Student: The target is an acylphosphatase from a Spirochaetota bacterium: MPGVRKHLIIRGRVQGVFYRVSFQERAFALDVTGWVKNNYEGSVEAVIEGSEGSIDKLIKWCYHGPRGASVTDVEVKSEEHTGSFNTLSIKHGGW

The starting antibody Fv, numbered sequentially along each chain, is: VH: EVKLQESGPSLVKPSQTLSLTCSVTGDPINDLAWSWIRQFPGNRLEYMGFVYDEGQTAYNPSLKSRISITRDTSKNQYYLDLNSVTTEDTAVYYCANYLGLYWGQGTTVTVSS VL: DIELTQSPATLSVTPGNSVSISCRASQSVKRFDGQDALFWYQQKSHESPRLLIKYASKRLSGIPSRFSGSGSGTDFTLSINSVETEDLAVYFCQQFDFPNSTFGGGTKLEIK

Here is the predicted structure of the unmutated complex.
Amino acid sequence: MPGVRKHLIIRGRVQGVFYRVSFQERAFALDVTGWVKNNYEGSVEAVIEGSEGSIDKLIKWCYHGPRGASVTDVEVKSEEHTGSFNTLSIKHGGW
Amino acid sequence: EVKLQESGPSLVKPSQTLSLTCSVTGDPINDLAWSWIRQFPGNRLEYMGFVYDEGQTAYNPSLKSRISITRDTSKNQYYLDLNSVTTEDTAVYYCANYLGLYWGQGTTVTVSS
Amino acid sequence: DIELTQSPATLSVTPGNSVSISCRASQSVKRFDGQDALFWYQQKSHESPRLLIKYASKRLSGIPSRFSGSGSGTDFTLSINSVETEDLAVYFCQQFDFPNSTFGGGTKLEIK
Repeated sequence: MPGVRKHLIIRGRVQGVFYRVSFQERAFALDVTGWVKNNYEGSVEAVIEGSEGSIDKLIKWCYHGPRGASVTDVEVKSEEHTGSFNTLSIKHGGW
Repeated sequence: EVKLQESGPSLVKPSQTLSLTCSVTGDPINDLAWSWIRQFPGNRLEYMGFVYDEGQTAYNPSLKSRISITRDTSKNQYYLDLNSVTTEDTAVYYCANYLGLYWGQGTTVTVSS
Repeated sequence: DIELTQSPATLSVTPGNSVSISCRASQSVKRFDGQDALFWYQQKSHESPRLLIKYASKRLSGIPSRFSGSGSGTDFTLSINSVETEDLAVYFCQQFDFPNSTFGGGTKLEIK
């Protein structure tokens, strides 16, 4: 019933392999909201909100990623749920 | 709210290039992935391809030698170029986001001498 | 390419009755994680398609509860309980297997 919020840092060969569009599609399937972006050092960063079950499923997918990705680490931090997102968007640049 | 609008010529001669524009309002185009889909006479739909991020694309293999999908983030537009058209390319052309939530109204393109 | 075969091609129905539309895939559309990447659209005359059902059975927000999707693997059904006159449209299934996608041939629902 109460939603959860997680902050993810995904490391490995995760840029230039359709990771973010696949992440967005997977979030759409799970009704997970938030954002996902490429970081300049090569990681993918995301903040996600949803039911605990949906969030767990999305995080499990993050360790596998799309074909072409090679994920070496997924850092997960819990944050306070805000309910402030309507969709899962792709962010660009800094803030 | 996100809105999409197709524009371009309604008549193209065989062997020419069909060029269409999709104008997007209500969201920056680099926040989503964007597709072209066409509908032939008789209702058959065909997924043509998409563009996303820094201009990365994926195309329907049947069109790969003839299709180019590009974008201009400063104009919030993305484009379809389909080379060497024949009468079999006559269709209604739709722009849509990758996930199928937002569709334009469609634009009819006739390929005829 | 995964071919989607819809049946029937045309349905005629009296308002208030229920209908089912079939979509059969030439190969399983089930993804690694067990989800079926199968979508249903409604297209009314002179309009663009409208997404009704995502991932075989998940109705989008704002879609009337009389629409439902079911099925798994290769066999899928769109059901419309108590058809209303506004449901006159062509209905399409779509499979999405990145980067490829294909549509079914459509089912025209006519109201008697």

Tutor: Every structure and binding effect here comes from a computational prediction, not a measurement.

Student: The first trial is heavy I29->D + light Q35->F + light P99->D. Only light Q35 reaches the target, grazing R26, A29 and L30.

Tutor: It ranks higher and becomes the parent. Light F35 packs against target R26 and L30, heavy D29 forms a backbone hydrogen bond with target I90, and light D99 makes no lasting contact. The added packing may help, but no mutation is tested alone.

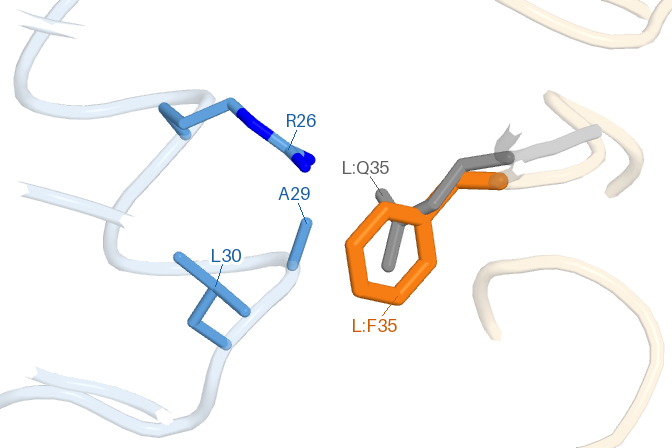
Light Q35->F beside target R26, A29 and L30, with the old side chain gray, the new orange and target residues blue. Here and below, any dashes link polar atoms that lie close in one sampled model; some don't hold up in repeat predictions, and the text doesn't count them.

Student: What about heavy D31->E + heavy Y52->D? The aspartate brushes target Q24; the tyrosine lies against target F18 and V21.

Tutor: Predicted affinity is higher, making this the parent. Heavy E31 stays peripheral, and heavy D52 keeps only the target F18 contact. Extra negative charge may suit nearby target R20, though neither residue forms a salt bridge.

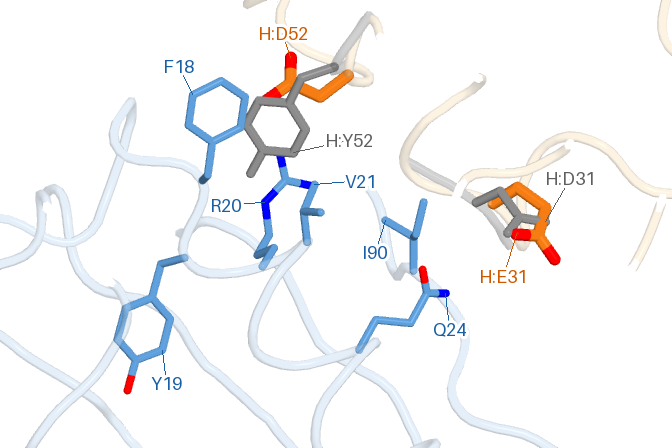
Heavy Y52->D and D31->E with target F18, R20, V21 and Q24.

Student: Next is heavy F50->S + heavy L101->Y + light F35->L. These contact target F18, F28, and A29 with L30, respectively.

Tutor: It ranks lower, and the pose moves. Heavy S50 still meets target F18, heavy Y101 trades target F28 for a hydrogen bond to E25, and light L35 retains only target L30. Reduced hydrophobic packing is a plausible cause.

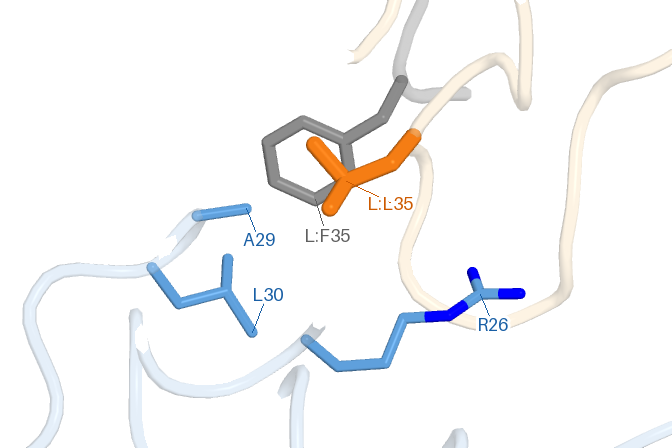
Light F35->L near target R26, A29 and L30.

Student: And light F32->Q + light Y55->L + light F98->S? F32 rests on target W61 and H64, and F98 on target F18. Y55 hydrogen-bonds to target E25's side chain and backbone while packing on F28 and A29.

Tutor: That is a far poorer predicted binder. Light L55 keeps only target A29, and the other two merely skim the surface. Losing three rings and the hydrogen bonds probably adds up.

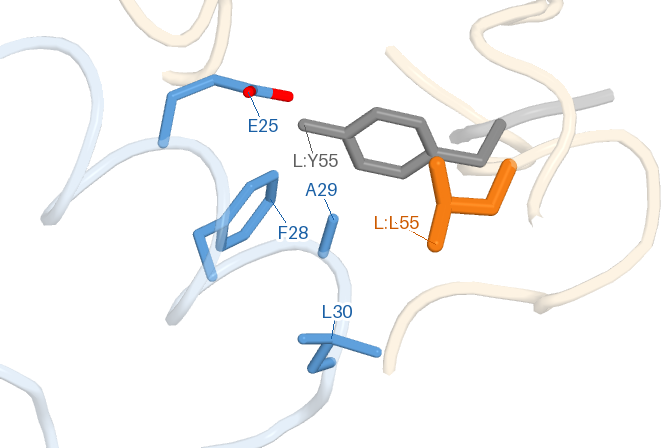
Light Y55->L with target E25, F28 and A29.

Student: How does heavy L32->F + light K54->S fare? The leucine contacts target R20, V21, Q24 and I90; the lysine binds target F28's backbone and ring and pairs with target D31.

Tutor: It ranks about level, so the parent stays. Heavy F32 retains only target Q24, and light S54 loses contact. New hydrogen bonds from heavy Y98 to target V21 and Q24 may compensate.

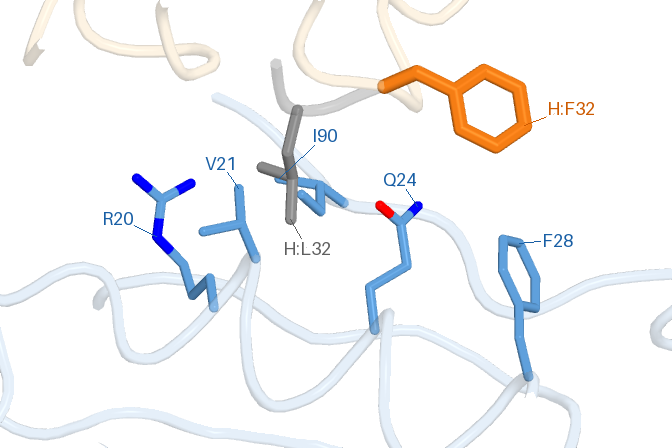
Heavy L32->F among target R20, V21, Q24 and I90.

Student: Take heavy D53->L + light F96->Y. The aspartate forms a salt bridge with target R20; the phenylalanine grazes target E25.

Tutor: Predicted affinity is lower. Heavy L53 packs against target R20 and I90, while light Y96 remains marginal. Packing seemingly cannot replace the charge pair, though light F98 also loses target F18.

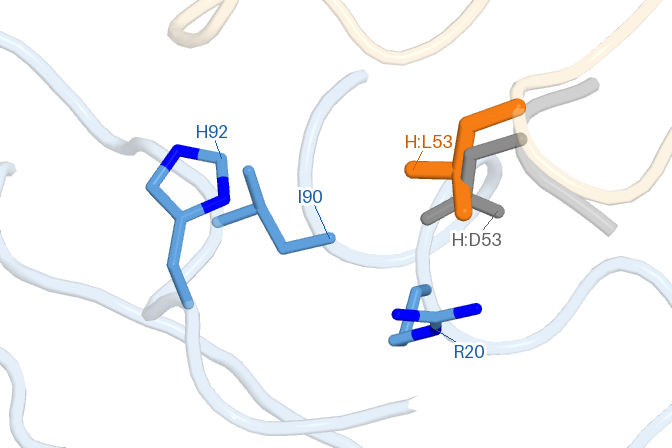
Heavy D53->L beside target R20 and I90.

Student: What about heavy F50->V + heavy D52->V, both at target F18?

Tutor: It ranks far lower. Heavy V52 still touches target F18, but heavy V50 does not, and heavy D53's salt bridge to target R20 disappears. Both the ring packing and the charge pairing likely suffer.

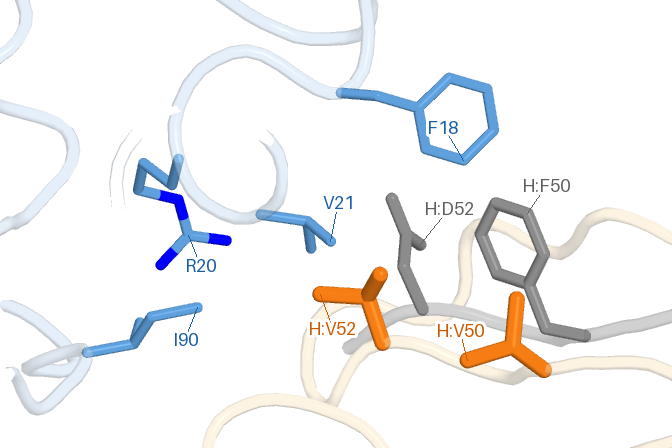
Heavy D52->V and F50->V near target F18 and R20.

Student: Now heavy N30->I + heavy E54->D. The asparagine has a backbone hydrogen bond to target Q24 and touches S89; the glutamate binds target R20 and N38.

Tutor: Predicted affinity is essentially unchanged. Heavy I30 keeps the backbone bond and heavy D54 the salt bridge, suggesting that the lost target S89 and N38 contacts are dispensable.

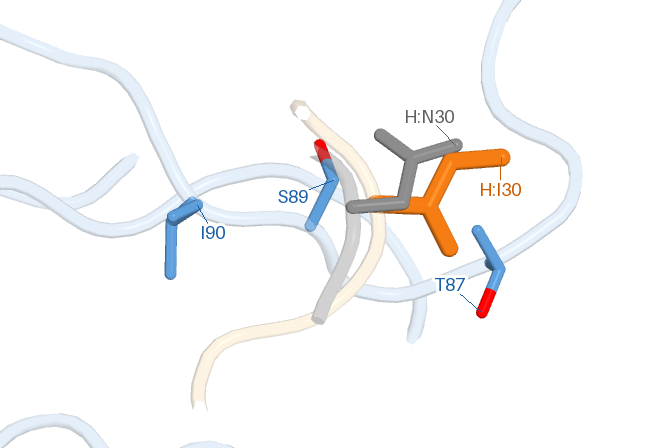
Heavy N30->I near target T87, S89 and I90.

Student: And heavy D29->F + heavy D52->L + light Y55->M? Heavy D29 now only skims target I90 and H92, heavy D52 meets target F18, and light Y55 holds target E25, F28 and A29.

Tutor: This is a poorer predicted binder. Heavy F29 stays marginal, heavy L52 adds target V21, and light M55 keeps only target A29. The lost hydrogen bonds or the removed negative charges could be responsible.

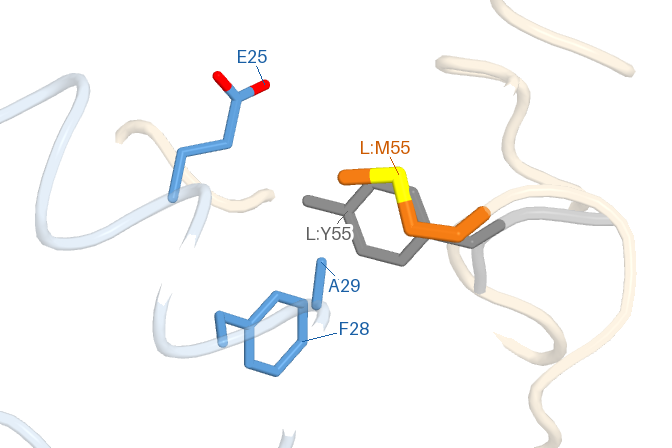
Light Y55->M with target E25, F28 and A29.

Student: What of heavy N30->I + light Y55->H, changing the contacts with target Q24 and S89 and with E25, F28 and A29?

Tutor: It ranks alongside the parent. Heavy I30 makes only glancing contact, but light H55 touches target A29 and hydrogen-bonds to E25. Keeping that bond, which leucine and methionine cannot make, may explain the tolerance.

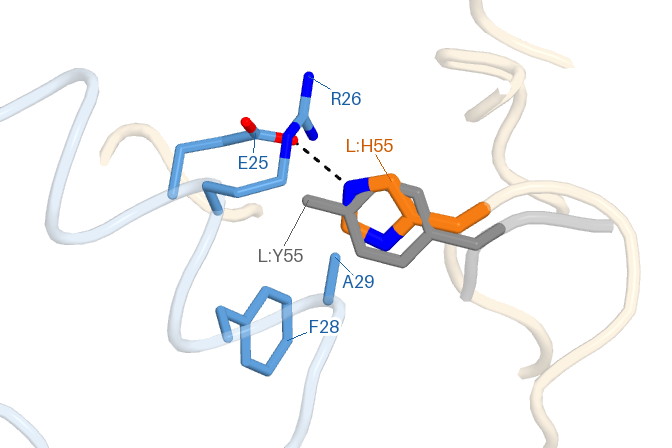
Light Y55->H with target E25, F28 and A29.

Student: Next, heavy F50->L + light F96->I. The first lies on target F18; the second hardly reaches target E25.

Tutor: Predicted affinity holds steady. Heavy L50 still packs on target F18, and light I96 makes no lasting contact. A sizeable hydrophobic side chain appears sufficient at heavy 50.

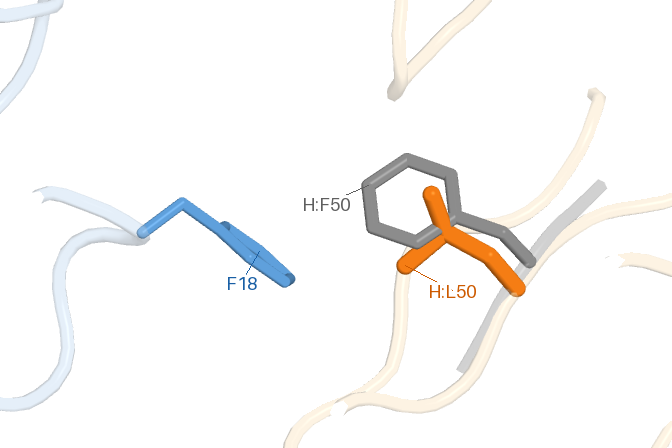
Heavy F50->L against target F18.

Student: How about heavy N30->H + light K54->F? The asparagine contacts target Q24 and S89, the lysine target F28 and D31.

Tutor: The ranking barely moves. Heavy H30 just brushes target S89, while light F54 lies across target E25, F28 and A29. With serine also tolerated, the lysine's salt bridge looks optional.

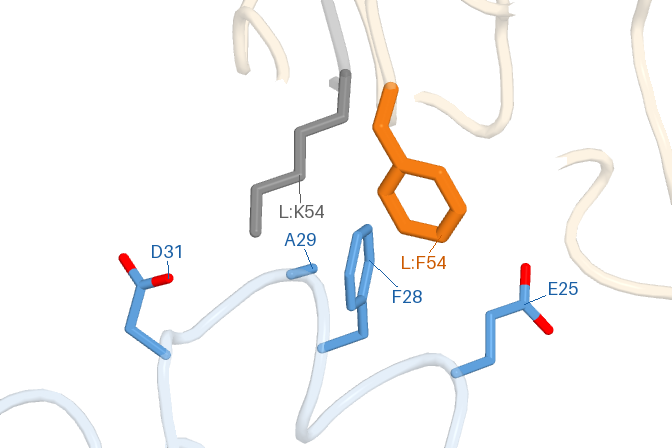
Light K54->F with target E25, F28, A29 and D31.

Student: Then heavy L99->K + light R31->Q? The leucine packs on target Q24, E25 and F28. The arginine pairs with target E25 but sits near the like-charged R26.

Tutor: Predicted affinity is lower. Heavy K99 keeps only target F28, light Q31 hydrogen-bonds to target R26, and light K58 loses its bonds to target A29 and D31. Placing a charge in the leucine's packed site is a likely cost.

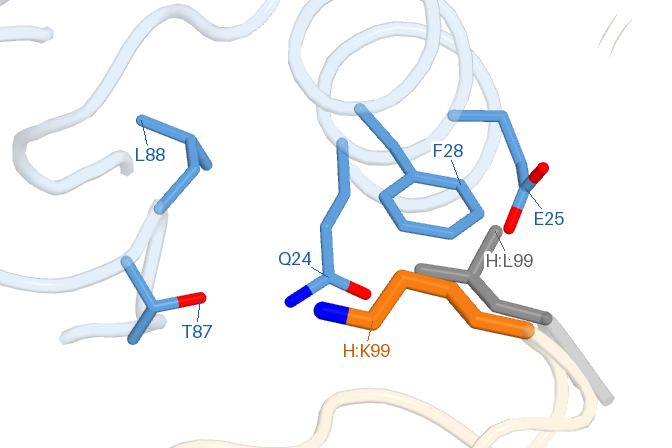
Heavy L99->K near target Q24, E25 and F28.

Student: And heavy Q56->R + light R31->T? The glutamine rests on target G16 and F18; the arginine lies by target E25 and R26.

Tutor: This is a better predicted binder and the new parent. Heavy R56 keeps that packing and adds a hydrogen bond to target G16's backbone. Light T31 gives up the salt bridge but removes the repulsion with target R26. Either could help, although removing that arginine in the previous trial was not enough.

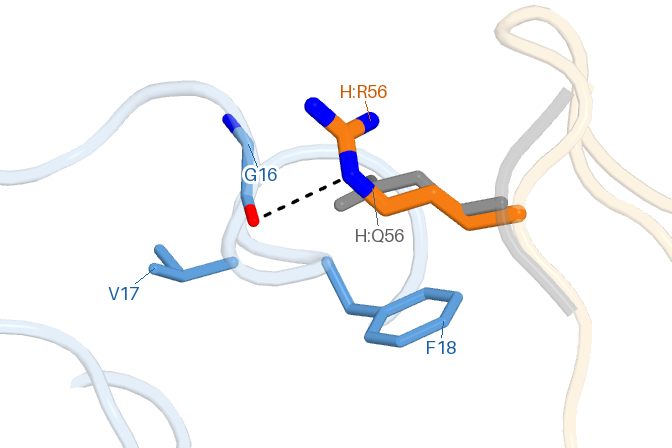
Heavy Q56->R beside target G16, V17 and F18.

Student: What about heavy T57->M + light Y55->W? The threonine grazes target F18; the tyrosine still holds target E25, F28 and A29.

Tutor: Predicted affinity is much lower. Heavy M57 remains peripheral. Light W55 packs on target E25 and A29 but loses F28 and the hydrogen bonds, suggesting that a ring alone is insufficient.

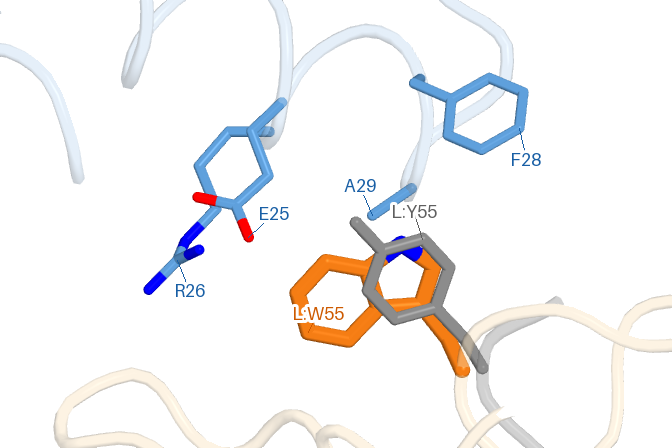
Light Y55->W with target E25, F28 and A29.

Student: And heavy T57->A + heavy A58->L + light F98->L? At target F18, the threonine skims, the alanine makes no lasting contact, and the phenylalanine packs.

Tutor: It ranks about the same. Both leucines pack on target F18 while heavy A57 grazes it, so the new contact may simply offset the smaller light-chain residue.

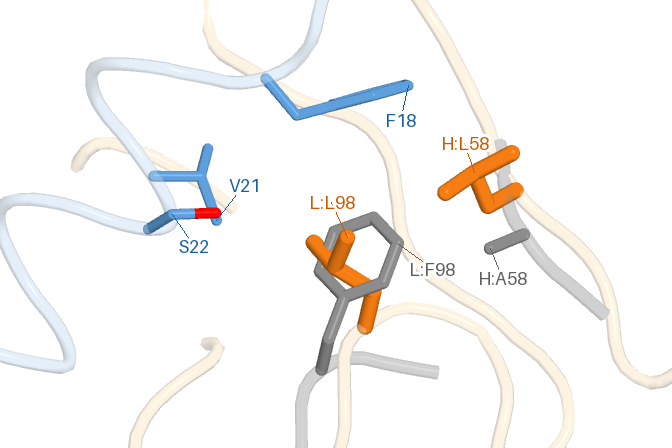
Light F98->L and heavy A58->L around target F18, V21 and S22.

Student: Which design is best overall?

Tutor: The parent from trial 14, a far better predicted binder than the start. It carries heavy I29->D + D31->E + Y52->D + Q56->R and light R31->T + Q35->F + P99->D: VH: EVKLQESGPSLVKPSQTLSLTCSVTGDPDNELAWSWIRQFPGNRLEYMGFVDDEGRTAYNPSLKSRISITRDTSKNQYYLDLNSVTTEDTAVYYCANYLGLYWGQGTTVTVSS VL: DIELTQSPATLSVTPGNSVSISCRASQSVKTFDGFDALFWYQQKSHESPRLLIKYASKRLSGIPSRFSGSGSGTDFTLSINSVETEDLAVYFCQQFDFDNSTFGGGTKLEIK

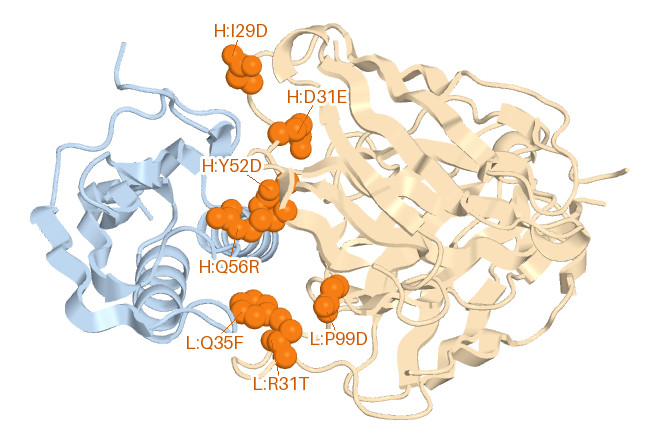
The final complex, target pale blue and binder pale orange, with side chains that differ from the start as orange spheres.

Student: So what does this target want?

Tutor: Mutations came in groups, so individual preferences are inferences. The predictions favor phenylalanine or leucine at heavy 50 and light 98 against target F18, leucines at heavy 99 and 101 against target F28, and phenylalanines at light 32 and 35 against target W61 and L30, respectively.

They also favor acidic residues at heavy 52 to 54 near target R20, arginine at heavy 56 reaching target G16's backbone, and threonine at light 31 beside target R26. Light 55 suits tyrosine or histidine, hydrogen-bonded to target E25. Heavy 30 and light 54 are tolerant.

They disfavor losing that hydrogen bond, replacing the aspartates at heavy 52 or 53 with aliphatic residues, putting serine or valine at heavy 50, and introducing lysine at heavy 99.